# Side-chain swaps in a nanobody against an ArnR1-like winged helix-turn-helix domain

Target, from a Candidatus Bathyarchaeota archaeon: MERRDHLIIIAEILRIAKKGVKKTHLVYKANLNHALLEKYLEKLEKQGLISRNTESERKIQTTERGRQFVEKFLNLQAVIPF

Starting nanobody: QVQLQESGGGLVQAGGSLRLSCAASERTSNIHIMGWFRQGPGKEREFAAAITLSDGDTYYADSVKGRFTISRDNDKNTVYLQMNSLKPDDTAVYYCAAIEFRWFDDGDPPTLNAYWGQGTQVTVSS

Modelled complex:
Amino acid sequence: MERRDHLIIIAEILRIAKKGVKKTHLVYKANLNHALLEKYLEKLEKQGLISRNTESERKIQTTERGRQFVEKFLNLQAVIPF
Amino acid sequence: QVQLQESGGGLVQAGGSLRLSCAASERTSNIHIMGWFRQGPGKEREFAAAITLSDGDTYYADSVKGRFTISRDNDKNTVYLQMNSLKPDDTAVYYCAAIEFRWFDDGDPPTLNAYWGQGTQVTVSS
Repeated sequence: MERRDHLIIIAEILRIAKKGVKKTHLVYKANLNHALLEKYLEKLEKQGLISRNTESERKIQTTERGRQFVEKFLNLQAVIPF
Repeated sequence: QVQLQESGGGLVQAGGSLRLSCAASERTSNIHIMGWFRQGPGKEREFAAAITLSDGDTYYADSVKGRFTISRDNDKNTVYLQMNSLKPDDTAVYYCAAIEFRWFDDGDPPTLNAYWGQGTQVTVSS
């Protein structure tokens, strides 16, 4: 069974959700199951990296802090090929 | 705050070998990756080698593949760079680098930080 590093998973979630995304789309694009994704989202929301939209849209969106984290990750990935 | 201490640099003849070491100061640190960069005279700093501390996966620049080997000490936050078949073009200051990733279940945002050593000179004479 393939197991991705949680740093890579977090960065992928935050990148995909930059402009807002429904949870079902995020599950698909991040290649996660719903239960595992929910664990990441709860933690990321508590930590201020994502926000969840109103009940009418139910979109997940990366916050400014989340975008700053992604930028830092991408800057590092540009110089170290991991 | 992570501090990195390089050792093992020096003067060596072309074709020779040298082994660099880099030790990280924090015993319980969340260092994710350690590696080596180098900067030759009048050149920009370039990636040489890196290793993921959790699973030992290694990464090399094309210019050093087959000649350099990065390894880790499983009991320490220490990495080694074995440099074989050295060429004058390998002359550079070699910098150790570490990436720290902290992600705890405590409500604080995750942090991703890079730390650099002061560098150790490697000089390869013809």

The site spans the target's N-terminal segment around D5 and L7, the helix carrying K43 and Q47, the hydrophobic face around F69 and L76, and the tail ending at F82. The binder meets it with all three CDR loops and part of its framework. Numbering is sequential along each chain, not by an antibody scheme.

All structures and binding effects here are predictions; nothing has been measured. Each candidate is built on, and compared with, the best so far, called the working design.

## Candidate 1: D105F, G107W, P110I

Swapping binder D to F at position 105, G to W at 107 and P to I at 110, all in CDR3, gives worse predicted binding. F105 and I110 add backbone hydrogen bonds to target K43 and Q47 respectively, while W107 finds no steady partner. Binder W103 and F104 lose their hydrogen bonds to Q47, and I99 leaves target F82, which may outweigh the gains. The swaps are dropped.

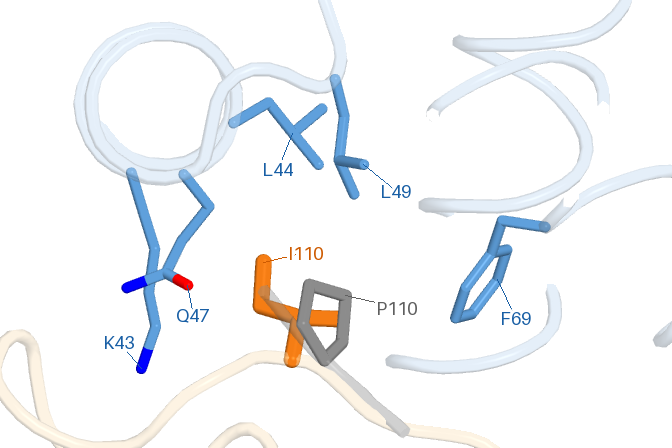
P110I near target K43, L44, Q47, L49 and F69, with the old side chain gray, the new one orange and target residues blue. Only one of the repeated predictions is pictured each time, with dashes for its possible hydrogen bonds; the description keeps to bonds found in a majority of the models.

## Candidate 2: F101T, D105K, D108E

According to the prediction, F to T at position 101, D to K at 105 and D to E at 108 make the binder far worse at holding the target. Binder F101 previously lies against target H6, L7, I10 and F69, D105 grazes K43, and D108 makes a backbone hydrogen bond with Q47. The variant has no reliable bound structure, so contacts cannot identify the cause. None is kept.

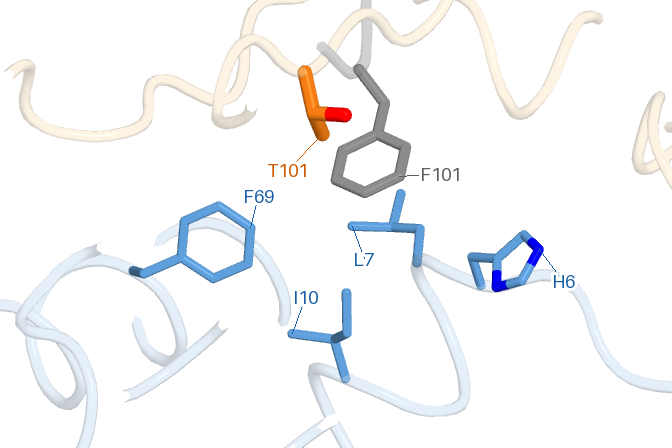
F101T with target H6, L7, I10 and F69.

## Candidate 3: I33V, W103G

I to V at position 33 in CDR1, with W to G at 103, probably gives a worse binder. V33 still meets target F82. Glycine, however, gives up the tryptophan's contacts with target H6, I10, Y40, K43 and L44, and its hydrogen bond to Q47. Binder F104 takes over some packing but loses its own bond to Q47, apparently an incomplete substitute. Both are dropped.

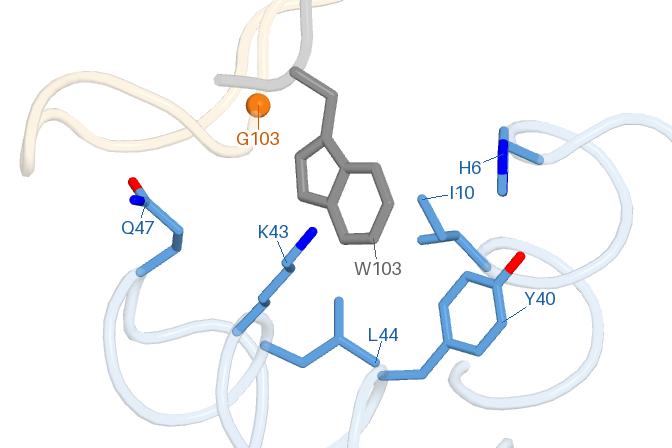
W103G with target H6, I10, Y40, K43, L44 and Q47.

## Candidate 4: D55E

With D to E at position 55 in CDR2, the modelled binder holds the target about as firmly. Aspartate has no steady partner and the longer glutamate only brushes target R3, probably too lightly to matter. The working design stands.

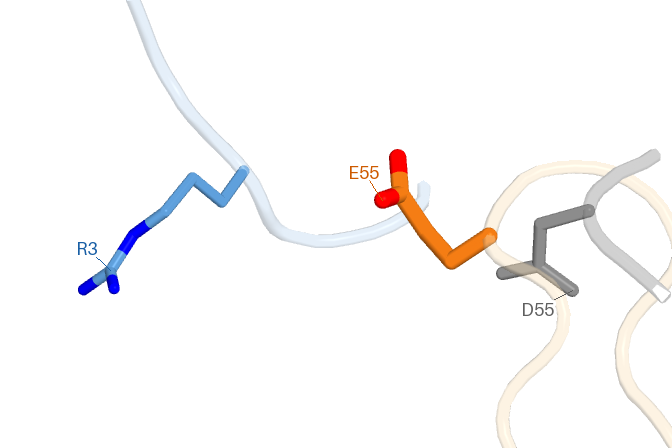
D55E beside target R3.

## Candidate 5: Y59M, A114L

If Y to M at position 59 in CDR2 and A to L at 114 in CDR3 are tested, they should come out ahead of the working design. M59 keeps target F82 but loses P81. Where alanine only grazes target L76, leucine rests against both L76 and V79. Covering this hydrophobic patch is a plausible gain, though neither swap is isolated. Both carry forward.

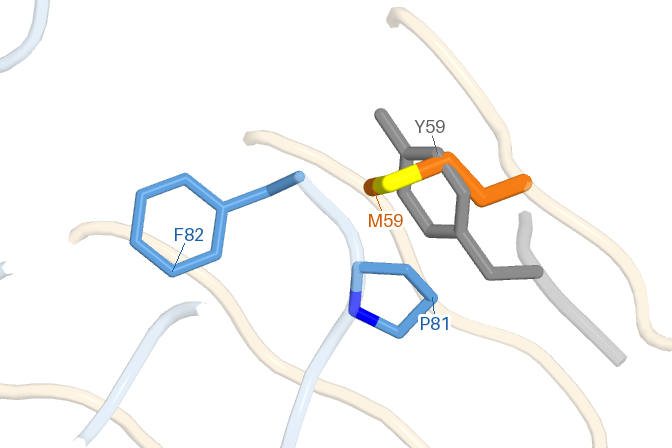
Y59M beside target P81 and F82.

## Candidate 6: G107L, P110F

Against the working design, G to L at position 107 with P to F at 110 is predicted to be equivalent. L107 has no lasting contact. F110 keeps proline's hydrophobic partners, target L49 and F69, but not Q47. Binder W103 loses some hydrogen bonding while T52 settles against target D5, perhaps an even trade. Neither is kept.

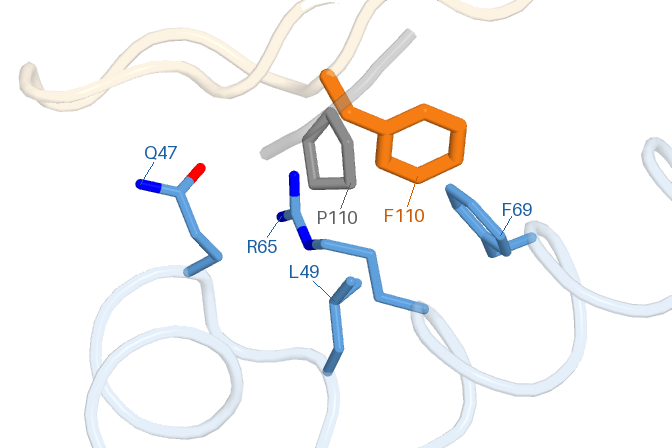
P110F with target Q47, L49, R65 and F69.

## Candidate 7: W103E, D105T, G107Q

The prediction has W to E at position 103, D to T at 105 and G to Q at 107 making the binder far worse at holding the target. E103 forms a salt bridge with target K43 and a hydrogen bond with H6, but abandons I10, Y40 and L44. T105 and Q107 hardly engage, and binder F104 and D108 lose their backbone bonds to target Q47. Charge pairing seems a poor replacement for burying a ring. All are dropped.

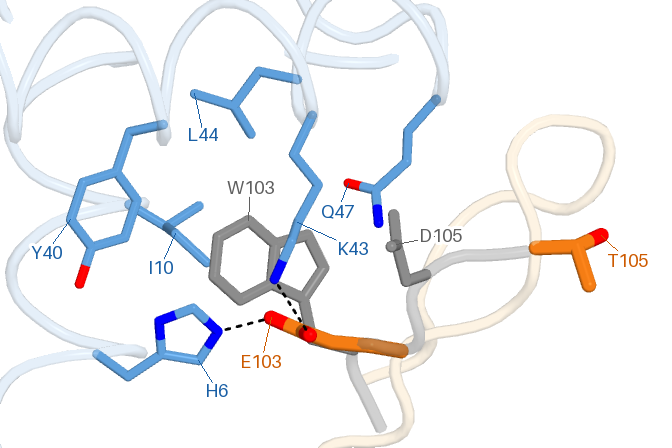
W103E and D105T with target H6, I10, Y40, K43, L44 and Q47.

## Candidate 8: T52I

T to I at position 52 in CDR2 probably gives a better binder. Threonine only skims target D5, whereas isoleucine sits against it. Although D5 is charged, the larger nonpolar side chain likely improves the fit beside it. This single swap carries forward.

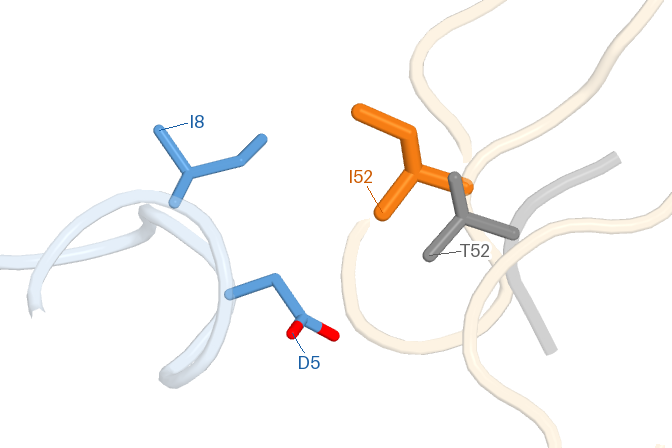
T52I beside target D5 and I8.

## Candidate 9: D55E, M59Y, F104G

With D to E at position 55, M to Y at 59 and F to G at 104, the modelled binder holds the target more firmly. E55 now lies along target R4 and D5 and hydrogen-bonds to the D5 backbone. Y59 meets target F82 as methionine does, and G104 keeps the backbone bond to Q47, which needs no side chain. Binder H32 gains target L7 and I52 gains F82, though W103 and D108 lose hydrogen bonds to Q47.

The glutamate swap is neutral alone in candidate 4, so its closer fit here may depend on I52 or the accompanying swaps. All three carry forward.

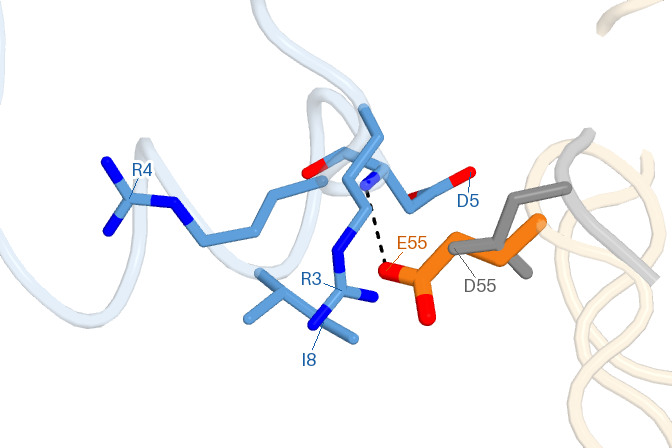
D55E with target R3, R4, D5 and I8.

## Candidate 10: E55F, W103Y

If tested, E to F at position 55 with W to Y at 103 should come out level with the working design. F55 trades the backbone bond to target D5 for packing along R3 and R4. Y103 loses target L44 but keeps I10, K43 and Q47, suggesting that another aromatic ring can serve. Neither is kept.

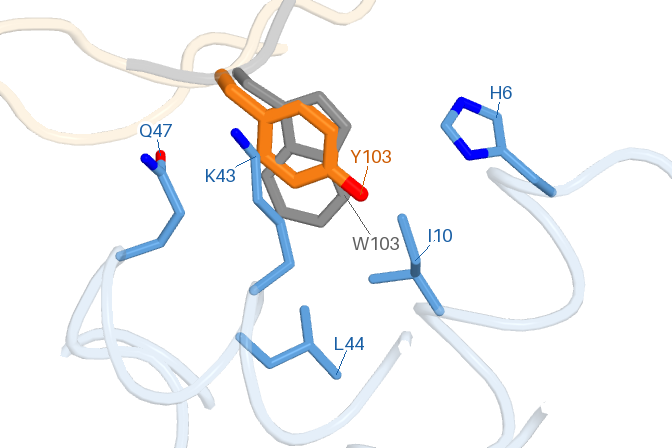
W103Y with target H6, I10, K43, L44 and Q47.

## Candidate 11: I33V, P110L

Compared with the working design, I to V at position 33 with P to L at 110 is computed to be equivalent. V33 retains target F82, and L110 retains Q47 and F69 while losing L49. Both positions appear to tolerate other nonpolar side chains. The working design stands.

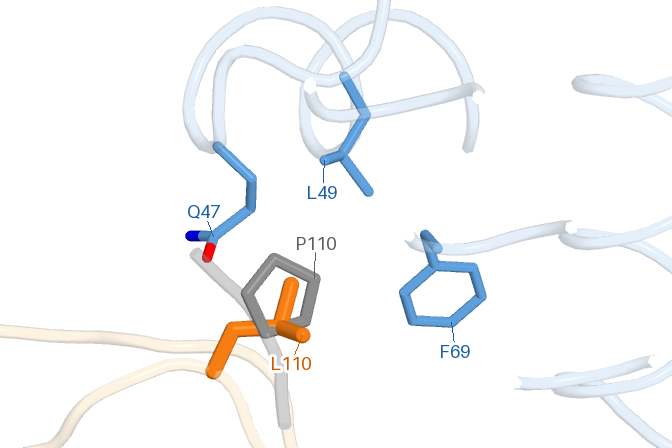
P110L with target Q47, L49 and F69.

## Candidate 12: I52Y

According to the prediction, I to Y at position 52 makes the binder far worse at holding the target. Tyrosine keeps target D5 and F82 and adds I8, but binder H32 loses target L7 and binder Y59 loses F82. The ring may be too bulky, displacing its neighbours. I52 stays.

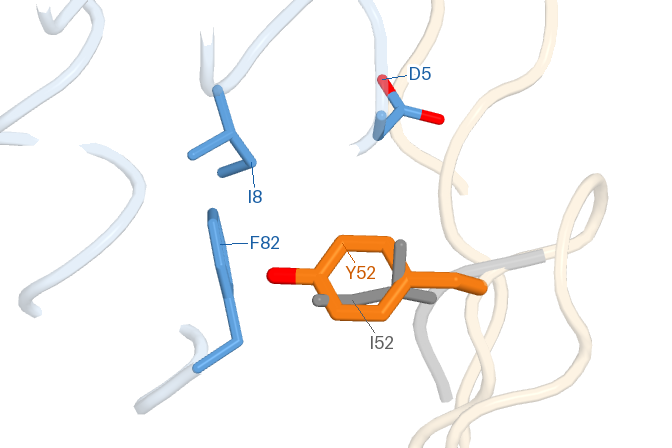
I52Y with target D5, I8 and F82.

## Candidate 13: F101L

F to L at position 101 is probably a neutral change. Leucine keeps target F69 but loses L7 and I10, while binder W103 loses target L44 and L112 its backbone bond to K72. The contacts do not explain why these losses cost so little. F101 stays.

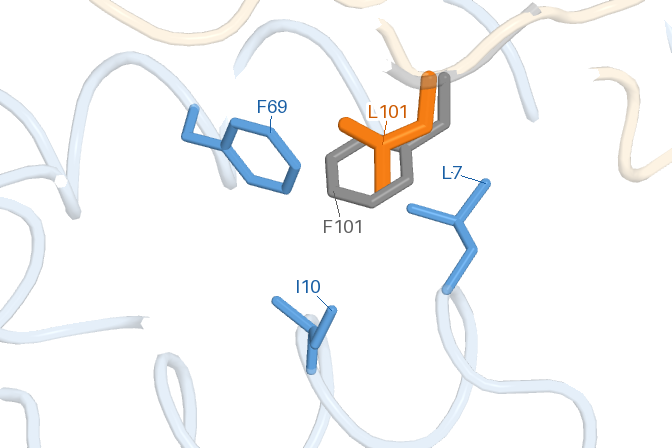
F101L with target L7, I10 and F69.

## Candidate 14: D57Y, W103T

With D to Y at position 57 in CDR2 and W to T at 103, the modelled binder holds the target less firmly. Y57 reaches target E2, where aspartate only brushes R3. T103 makes a backbone bond to target Q47 but leaves I10, K43 and L44. A new salt bridge from binder D106 to K43 apparently cannot make up for the missing ring. Both are dropped.

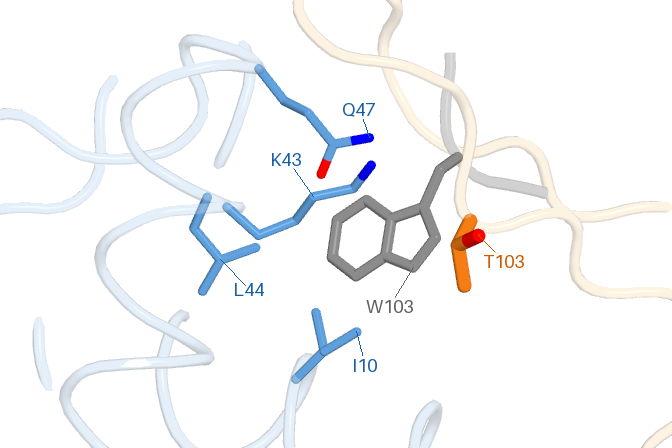
W103T with target I10, K43, L44 and Q47.

## Candidate 15: P109K, L114N

If tested, P to K at position 109 with L to N at 114 should come out far behind the working design. Lysine brings a positive charge close to target R65, where proline rests uncharged. Asparagine still touches target L76 but offers a polar amide to a hydrophobic surface. Either mismatch could contribute, and contacts also shift around the target's tail. Neither is kept.

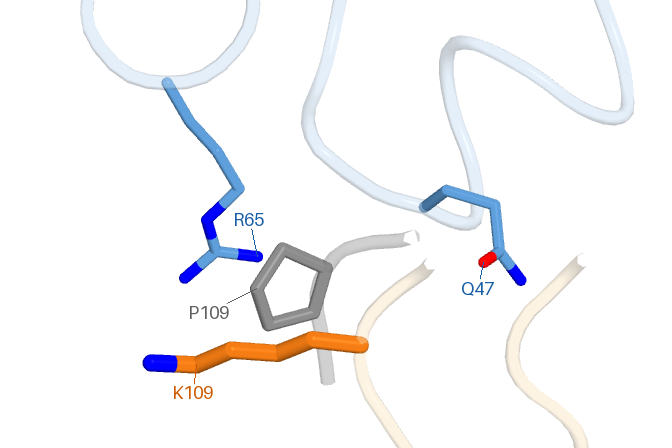
P109K beside target Q47 and R65.

## Candidate 16: G107T

Against the working design, G to T at position 107 is predicted to be equivalent. Glycine grazes target R65, while threonine, like every replacement tried here, finds no steady partner. Binder P109 and P110 lose target R65 and F69 respectively, at no clear cost. G107 stays.

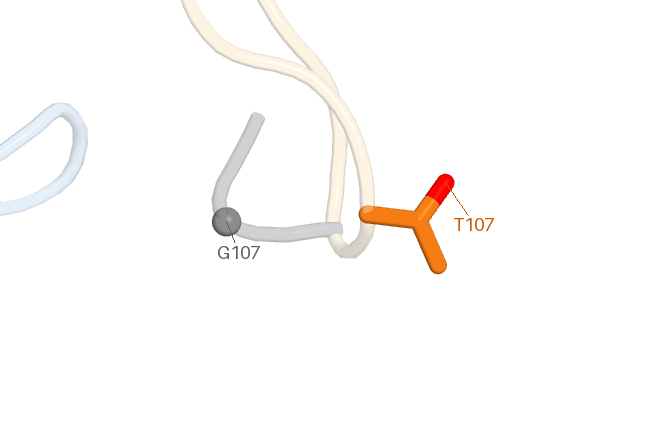
G107T, with the old binder laid onto the new pose and no target residue close enough to draw.

## The resulting design

The overall best is candidate 9: QVQLQESGGGLVQAGGSLRLSCAASERTSNIHIMGWFRQGPGKEREFAAAIILSEGDTYYADSVKGRFTISRDNDKNTVYLQMNSLKPDDTAVYYCAAIEFRWGDDGDPPTLNLYWGQGTQVTVSS

It differs from the start by T to I at position 52, D to E at 55, F to G at 104 and A to L at 114. Its predicted binding is far better than the start's, and its interface is modelled with confidence.

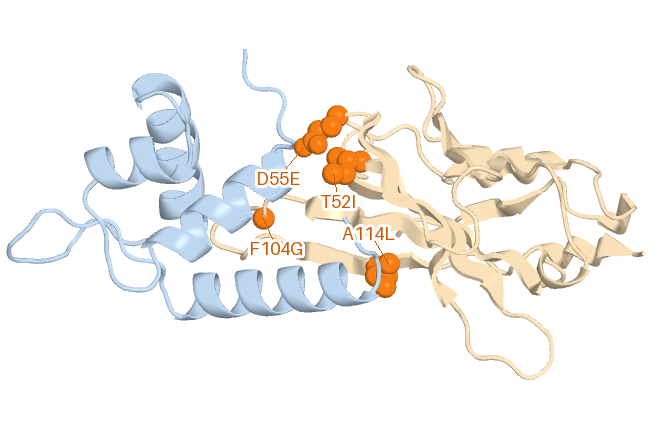
The whole final complex, with the target pale blue, the binder pale orange and side chains that differ from the start as orange spheres.

## What this target wants

The predictions favor broad nonpolar coverage. Binder L112 spans target L7, F69, K72, F73 and L76. Binder I99 and L114 add cover on L76, while I33, F37, F47, Y59 and I99 surround the target's tail.

They favor an aromatic ring at binder position 103, against target I10 and K43, and a medium-sized nonpolar side chain at 52, beside target D5. Phenylalanine or leucine serves at 101, and several nonpolar residues at 110. Hydrogen bonds complete the fit: binder H32, S54 and E55 to target D5, and backbone bonds from binder G104 to Q47 and L112 to K72.

The clearest thing to avoid is tyrosine at 52. From combined swaps, the predictions also argue against small or charged residues at 103 and, less certainly, threonine at 101, positive charge at 109 and a polar side chain at 114. Enlarging 107 shows no predicted benefit.